The target is a bacterial NIPSNAP domain-containing protein.

Target sequence: MYVIREVLNCKPGKVRQMVEKFRSISTVLKEMGQEPLRVLTDVTGEPYWTIVAEARVEKIDDFFAMEQNLMTNETLRKTMADYHDLVDRGRREIYRLES

Starting nanobody, numbered sequentially along its chain: QVQLQESGGGLVQAGGSLRLSCAASGSTSSIQYMGWYRQAPGKQRELLASITRSGYAVYADSVKDRFTISRDNAKNTVYLQINSLKPEDTAVYYCNSAESLYFFYFKQYWGQGTQVTVSS

Predicted structure:
């Protein structure tokens, strides 16, 4: 079991818009029979306007398969079109679930 | 920037086979996905197969019994073996590569396309 975490530093004041985008992505995932994303925003530790999205998968390749299938999803493509206007930088972290 | 160069298309008899190749050049270290699409006249472009850097492949249901995708990471090249060809497979076949910049945000590049024509 793995957690794939995307940590994004949003532009000032843009975190709410990113939360809404990840909610829309989670709706598409549910329609495909997948778990929704877990979405977090900063309280302390990370810089202001940090959003974290987490996907939980049994195998790393399951995440790649999910992305390959979503690449052709037109609703998702439109939802994500202005992503660069909201985000300055990001990083991906992958963890093994030990419990 | 990524450039994609396709080869291997042509005219073939029904029941025949072709192997399509697509070589990527440029900023290839960022490519996560490579794949093949096709577009017949008057129809929408459709995904046929996609493969990850680690070799995990996904196929459209319509072709999964006849088509095989493979990837040579050392050559930055993706292949599509297309078997038991039917006249309905006549289309322009496009190579695609994709970088995943963020969750579910993809930067995609396309080749010029190669014509596959299947005669009866």
């Amino acid at each position: 079991m793995y957690v794939i975490r995307e940590v994004l530093n949003c532009k000032p004041g843009k975190v709410r818009q990113m939360v809404e985008k990840f909610r829309s992505i989670s709706t598409v995932l549910k329609e495909m029979g997948q778990e929704p994303l877990r979405v977090l925003t900063d309280v302390t530790g990370e810089p202001y306007w940090t959003i974290v999205a987490e996907a939980r998968v049994e195998k790393i390749d399951d995440f790649f398969a999910m992305e390959q299938n979503l690449m052709t999803n037109e609703t998702l493509r439109k939802t994500m079109a202005d992503y660069h206007d909201l985000v300055d930088r990001g990083r991906r972290e992958i963890y093994r679930l030990e419990s | 920037q990524v450039q994609l160069q396709e080869s291997g298309g042509g005219l073939v008899q029904a029941g025949g086979s072709l192997r399509l190749s697509c070589a990527a050049s440029g900023s290839t270290s960022s490519i996560q996905y490579m794949g093949w699409y096709r577009q017949a006249p008057g129809k929408q472009r459709e995904l046929l197969a996609s493969i990850t850097r680690s070799g995990y492949a996904v196929y459209a249901d319509s072709v999964k019994d006849r088509f095989t995708i493979s990837r040579d990471n050392a050559k930055n090249t993706v292949y599509l073996q297309i078997n038991s060809l039917k006249p309905e497979d006549t289309a322009v076949y496009y190579c695609n590569s994709a970088e995943s910049l963020y969750f579910f945000y993809f930067k995609q590049y396309w080749g010029q396309g190669t014509q596959v024509t299947v005669s009866s």

All structures and binding outcomes here are computed predictions, and none has been measured.

## Trial 1: T52G

Status of T52G: predicted affinity is retained from the running best, the starting design. In the binder's CDR2 loop, T52 rests against target F64, whereas glycine only grazes target Q68. The threonine contact appears dispensable, but removing it brings no clear gain, so T52 stays.

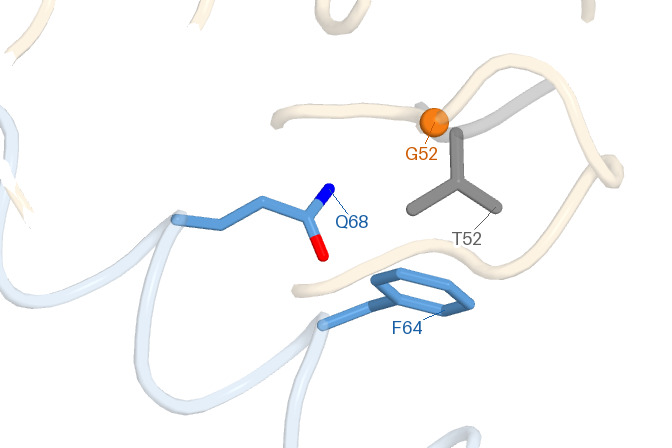
T52G beside target F64 and Q68, with the old side chain gray, the new one orange and target residues blue. The close-ups each come from a single predicted structure, whose polar contacts are dashed; the text goes by what most predictions agree on, which may be fewer bonds.

## Trial 2: I51L

With I51L, binding is expected to stay about level with the running best. This CDR2 isoleucine only brushes target Q68, and leucine makes no lasting contact. Its marginal role may explain the tolerance, although some interactions elsewhere disappear. The swap is not kept.

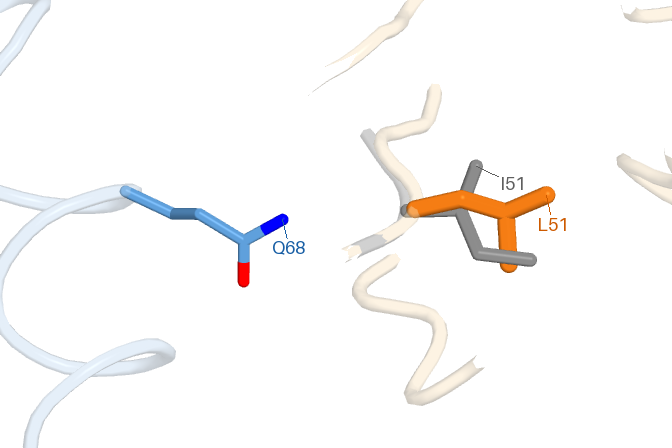
I51L shown with target Q68.

## Trial 3: F103I and F106S

If F103I and F106S are made, binding is likely to be poorer. In CDR3, F103 nestles among target residues including E6, F22, F63 and R92, while F106 lies against target E67 and M71. The variant cannot be placed confidently on the target. Lost nonpolar packing is a plausible cause, though neither swap can be singled out.

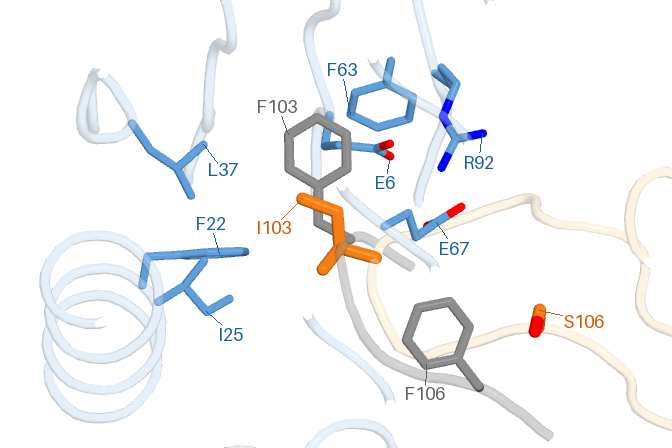
F103I and F106S among target residues including F22, F63 and E67.

## Trial 4: S50Q

Following S50Q, predicted affinity decreases relative to the running best. S50 in CDR2 hydrogen-bonds to target Q68, partly through backbone atoms, and the variant has no reliable bound arrangement. Glutamine can also form hydrogen bonds, but may be too long for this spot.

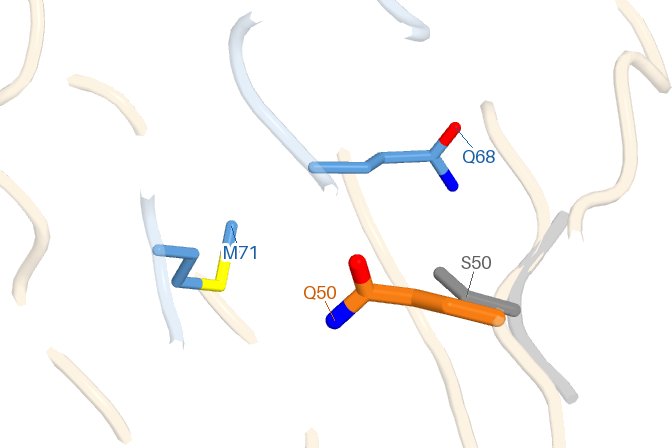
S50Q beside target Q68 and M71.

## Trial 5: Y56P and Y102E

Status of Y56P with Y102E: predicted affinity is diminished. Y56 in CDR2 contacts target D61 and A65, and Y102 in CDR3 contacts target L8 and Y83. The variant's placement is uncertain. Proline may distort its loop, or glutamate may be poorly suited to a largely nonpolar patch.

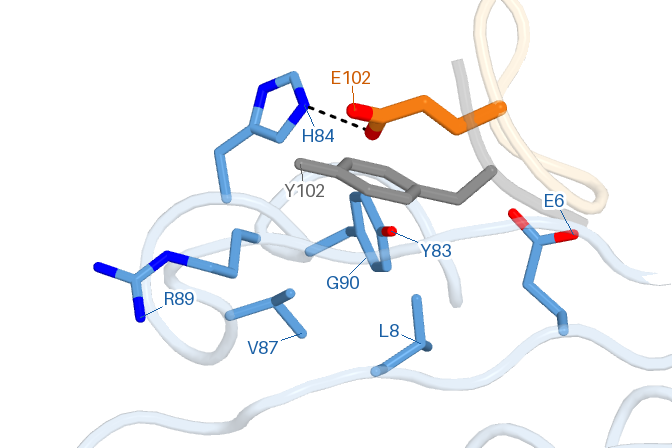
Y102E among target residues including L8, Y83 and V87.

## Trial 6: Y33V

Once Y33V is introduced, binding is expected to decrease sharply. Y33 in CDR1 touches target F64, E67, Q68 and M71 and hydrogen-bonds to E67. With valine, no dependable binding geometry emerges, perhaps because it has neither tyrosine's reach nor its hydroxyl.

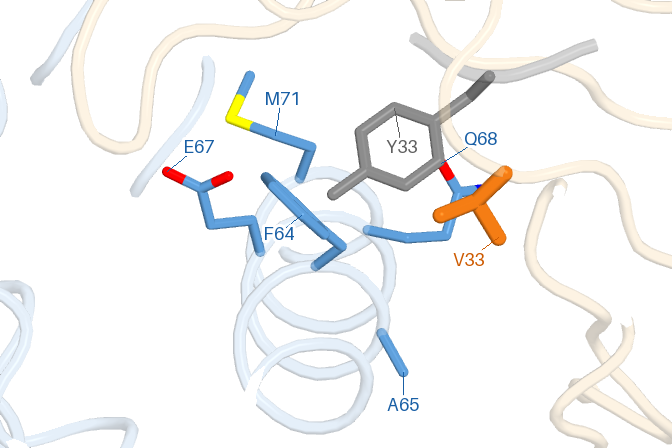
Y33V with target F64, A65, E67, Q68 and M71.

## Trial 7: F103Y

If F103Y is made, binding is likely to be poorer. Tyrosine still meets target F22 and F63 and gains a backbone hydrogen bond to target E6, but packing against target I4 and R92, among others, is lost. Binder Y105 also loses its hydrogen bond to target H84. The largely hydrophobic pocket may accommodate an added hydroxyl poorly.

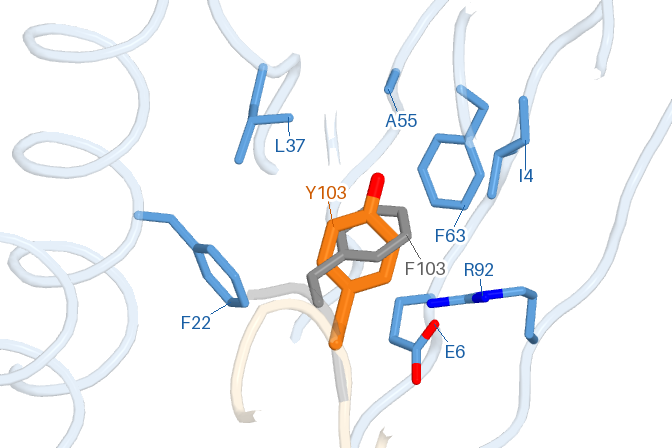
F103Y among target residues including E6, F22, L37 and F63.

## Trial 8: F103N

Predicted affinity following F103N decreases. A small polar amide replaces the ring that lies against target F22 and F63, and the complex becomes uncertain. Together with F103Y, this suggests a site suited to a large, wholly nonpolar side chain.

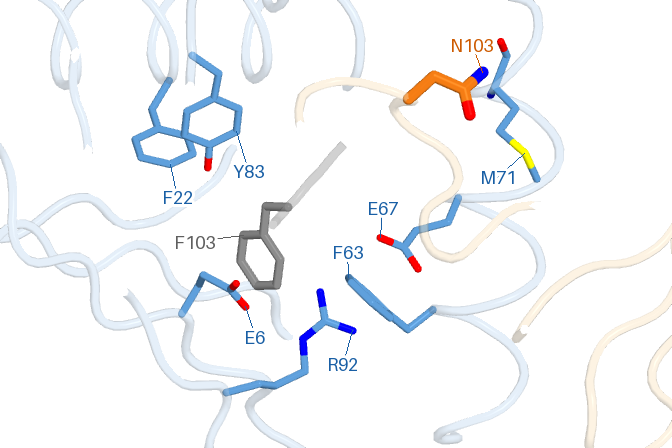
F103N laid onto the earlier design's pose, near target F22, F63 and Y83.

## Trial 9: F106M

Status of F106M: predicted affinity is improved. Methionine touches target E67 and M71 just as phenylalanine does, and its flexible, nonpolar chain may fit them more comfortably. Elsewhere, binder Q32 meets target F64, binder S54 meets target D61, and binder Y56 trades its D61 contact for a hydrogen bond to target N69. Binder Y33 and Y37 lose some packing. This variant becomes the running best.

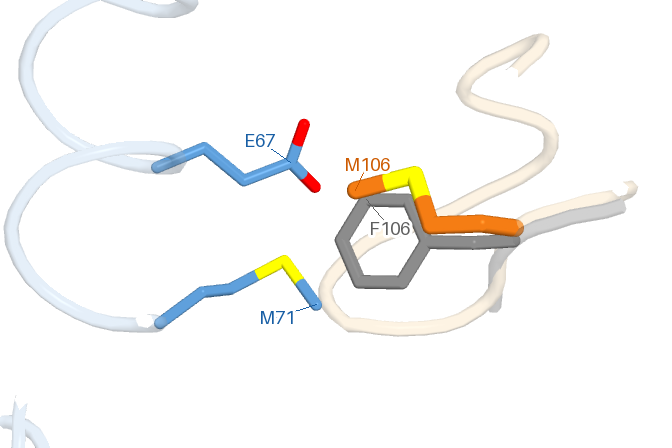
F106M beside target E67 and M71, with the old binder laid onto the new pose.

## Trial 10: Y33F and S50Y

With Y33F and S50Y together, binding is expected to fall far below the running best. The first removes the hydroxyl from a residue that hydrogen-bonds to target E67 and the backbone of target F64. The second puts a bulky ring where serine bonds to target Q68. No convincing bound model results, and either swap could be responsible.

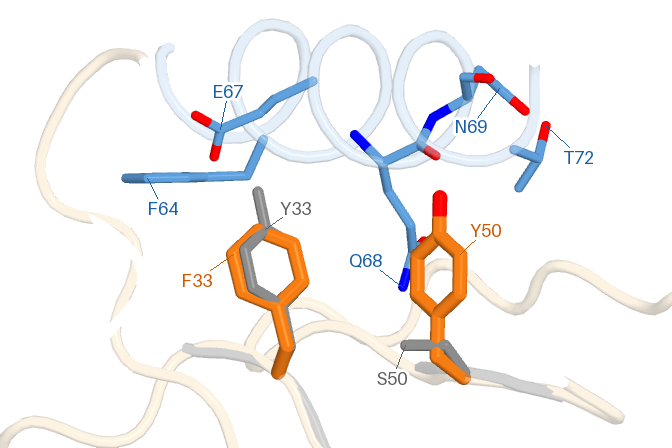
Y33F and S50Y laid onto the earlier design's pose, near target F64, E67 and Q68.

## Trial 11: I51P and M106S

If I51P and M106S are made, binding is likely to be much poorer. Binder I51 hardly touches the target, but proline could disturb the backbone beside binder S50. Serine at 106 offers little of methionine's surface for covering target E67 and M71. Both explanations are tentative, since the variant's position on the target is unresolved.

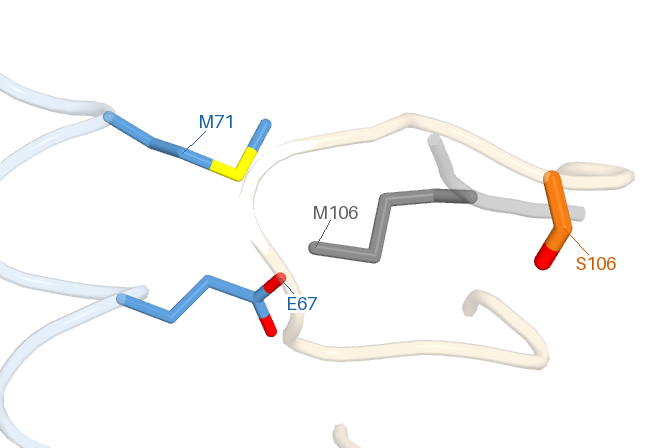
M106S laid onto the earlier design's pose, beside target E67 and M71.

## Trial 12: V58I and F104M

Following V58I and F104M, predicted affinity increases. In CDR2, I58 keeps valine's contact with target Q68 but not T72. In CDR3, M104 retains packing against target I25, L70 and M71 and a backbone hydrogen bond to target E67, while exchanging target M80 and Y83 for L76. Binder Y105 now meets Y83. Both swaps preserve hydrophobic character and may refine the fit, but their contributions cannot be separated. Both join F106M in the running best.

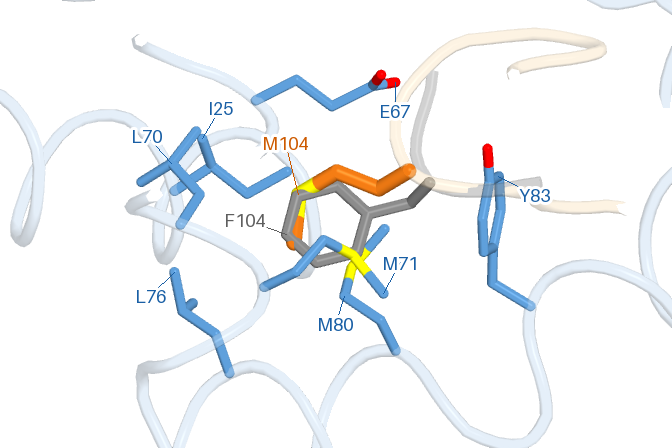
F104M among target residues including I25, L70, M71 and L76.

## Trial 13: S29T and Q32N

Status of S29T with Q32N: predicted affinity is diminished. In CDR1, position 29 has no persistent target contact with either side chain, and N32 touches target F64 as Q32 does. Binder T52 and S54 even gain hydrogen bonds to target D61, so the contacts do not explain the decline.

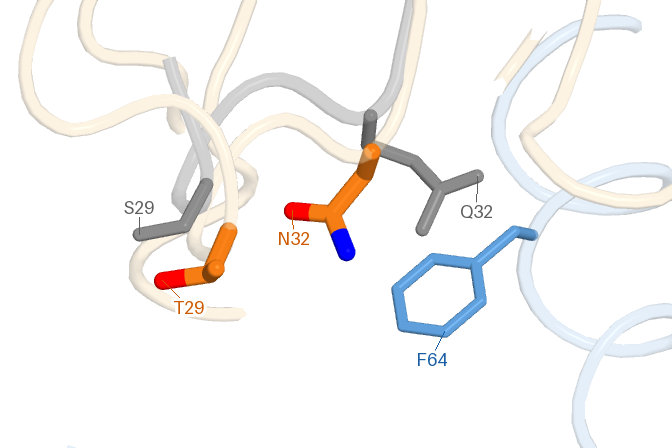
Q32N and S29T shown with target F64.

## Trial 14: T52S and Y105S

Once T52S and Y105S are introduced, binding is expected to decrease greatly. Position 52 makes only glancing contact before and after. Y105 in CDR3 leans on target Y83 and H84, which serine scarcely reaches, and binder Y56 loses its hydrogen bond to target N69. These losses may outweigh small packing gains elsewhere, though neither swap is tested alone.

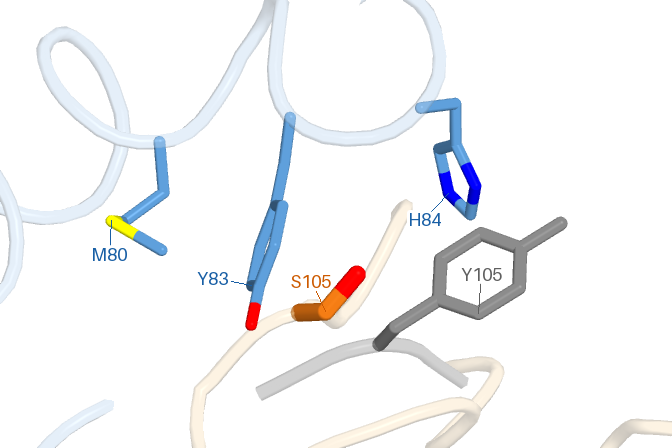
Y105S beside target M80, Y83 and H84.

## Trial 15: Y33F and T52S

If Y33F and T52S are made, binding is likely to be poorer. F33 still rests against target F64 and Q68 but lacks the hydrogen bonds to target E67 and the F64 backbone. Binder S52 remains peripheral. This is consistent with a useful tyrosine hydroxyl, although T52S may contribute.

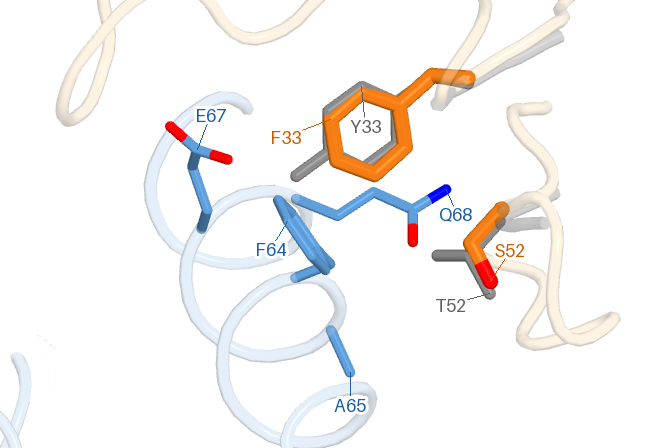
Y33F and T52S with target F64, A65, E67 and Q68.

## Trial 16: Y33N and Y56A

Predicted affinity following Y33N and Y56A drops steeply. N33 only skims target F64 and Q68, while A56 gives up packing against target A65 and the hydrogen bond to target N69. The backbone hydrogen bond between binder S50 and target Q68 also disappears. Both replacements seem too short to do the tyrosines' work.

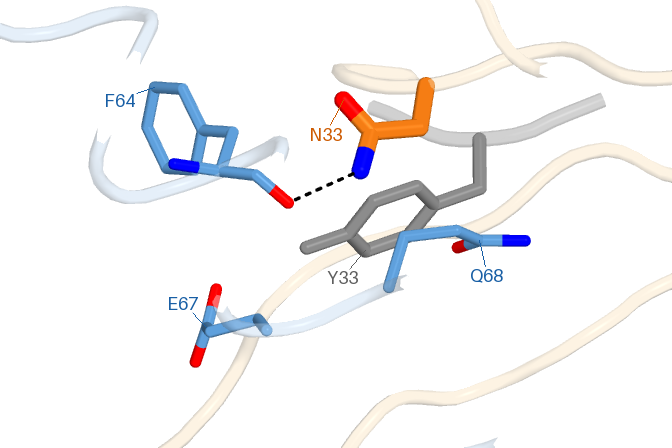
Y33N beside target F64, E67 and Q68.

## Trial 17: M104I and M106R

Status of M104I with M106R: predicted affinity is greatly diminished. I104 touches only target M80, losing methionine's packing and its backbone hydrogen bond to target E67. R106 keeps target M71 but, despite its positive charge, loses E67. Binder F103 also exchanges backbone hydrogen bonds with target E6 and Y83 for bonding to E67. Branching at 104, charge at 106, or both may unsettle the loop.

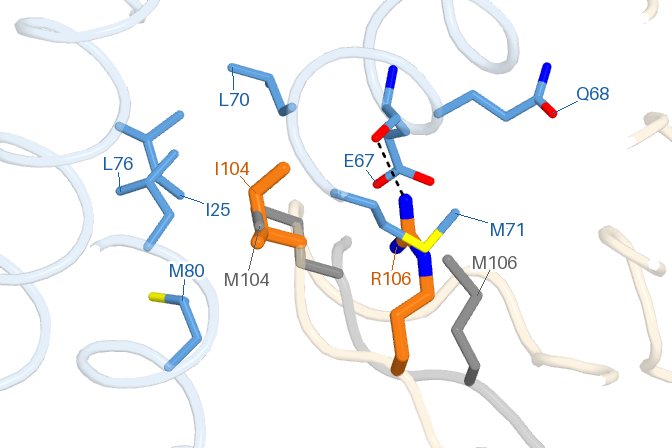
M104I and M106R among target residues including E67, L70, M71 and M80.

## Trial 18: Y105K

With Y105K, binding is expected to increase relative to the running best. Lysine keeps contact with target H84 but not Y83. Binder I58 gains target T72 and binder Y102 gains target R91, while binder F103 and M104 shed some packing. A ring thus seems unnecessary at 105, and a long, flexible chain may let the loop settle differently, though the contacts give no decisive reason. The swap is kept.

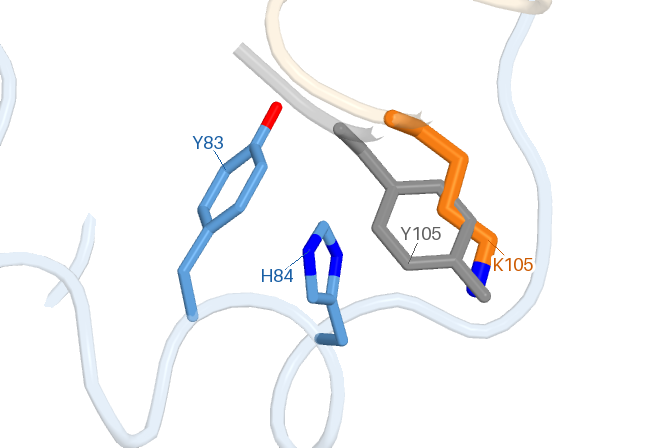
Y105K beside target Y83 and H84.

## What this target wants from a binder

The overall best design carries V58I, F104M, Y105K and F106M. Its interface is modelled with confidence, and it is predicted to bind far better than the starting design.

Final sequence: QVQLQESGGGLVQAGGSLRLSCAASGSTSSIQYMGWYRQAPGKQRELLASITRSGYAIYADSVKDRFTISRDNAKNTVYLQINSLKPEDTAVYYCNSAESLYFMKMKQYWGQGTQVTVSS

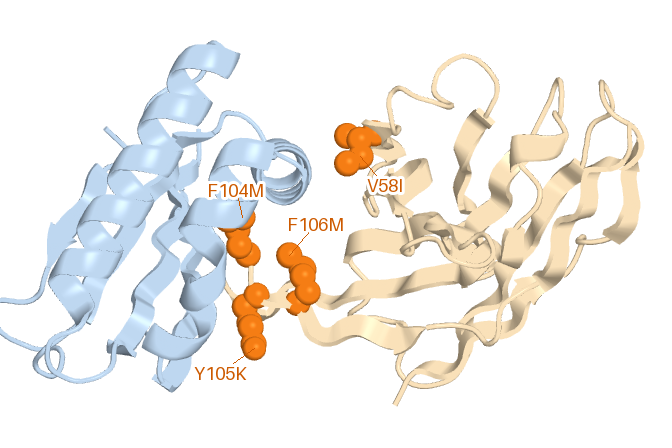
The whole final complex, with the target pale blue, the binder pale orange and side chains that differ from the start as orange spheres.

The predictions favor a binder that hydrogen-bonds along the target helix spanning F64 to N69. Binder Y33 supplies a ring and a hydroxyl for F64 and E67, the small binder S50 bonds to Q68, and binder Y56 reaches A65 and N69. Binder I58 adds nonpolar contact with target Q68 and T72.

In CDR3, they favor phenylalanine at 103 against target F22, I25, F63 and L70, and flexible methionines at 104 and 106 around target M71, although only the gain at 106 is isolated. Lysine at 105 reaches target H84, binder Y102 covers target L8 and V87, and binder S100, which is never varied, bonds to target E67 and R92.

Single swaps argue against valine at binder position 33, glutamine at 50 and added polarity at 103. Paired swaps give less specific warnings against losing the hydroxyl at 33, proline in CDR2, glutamate at 102, branching at 104, arginine at 106, and short side chains at 56, 105 or 106.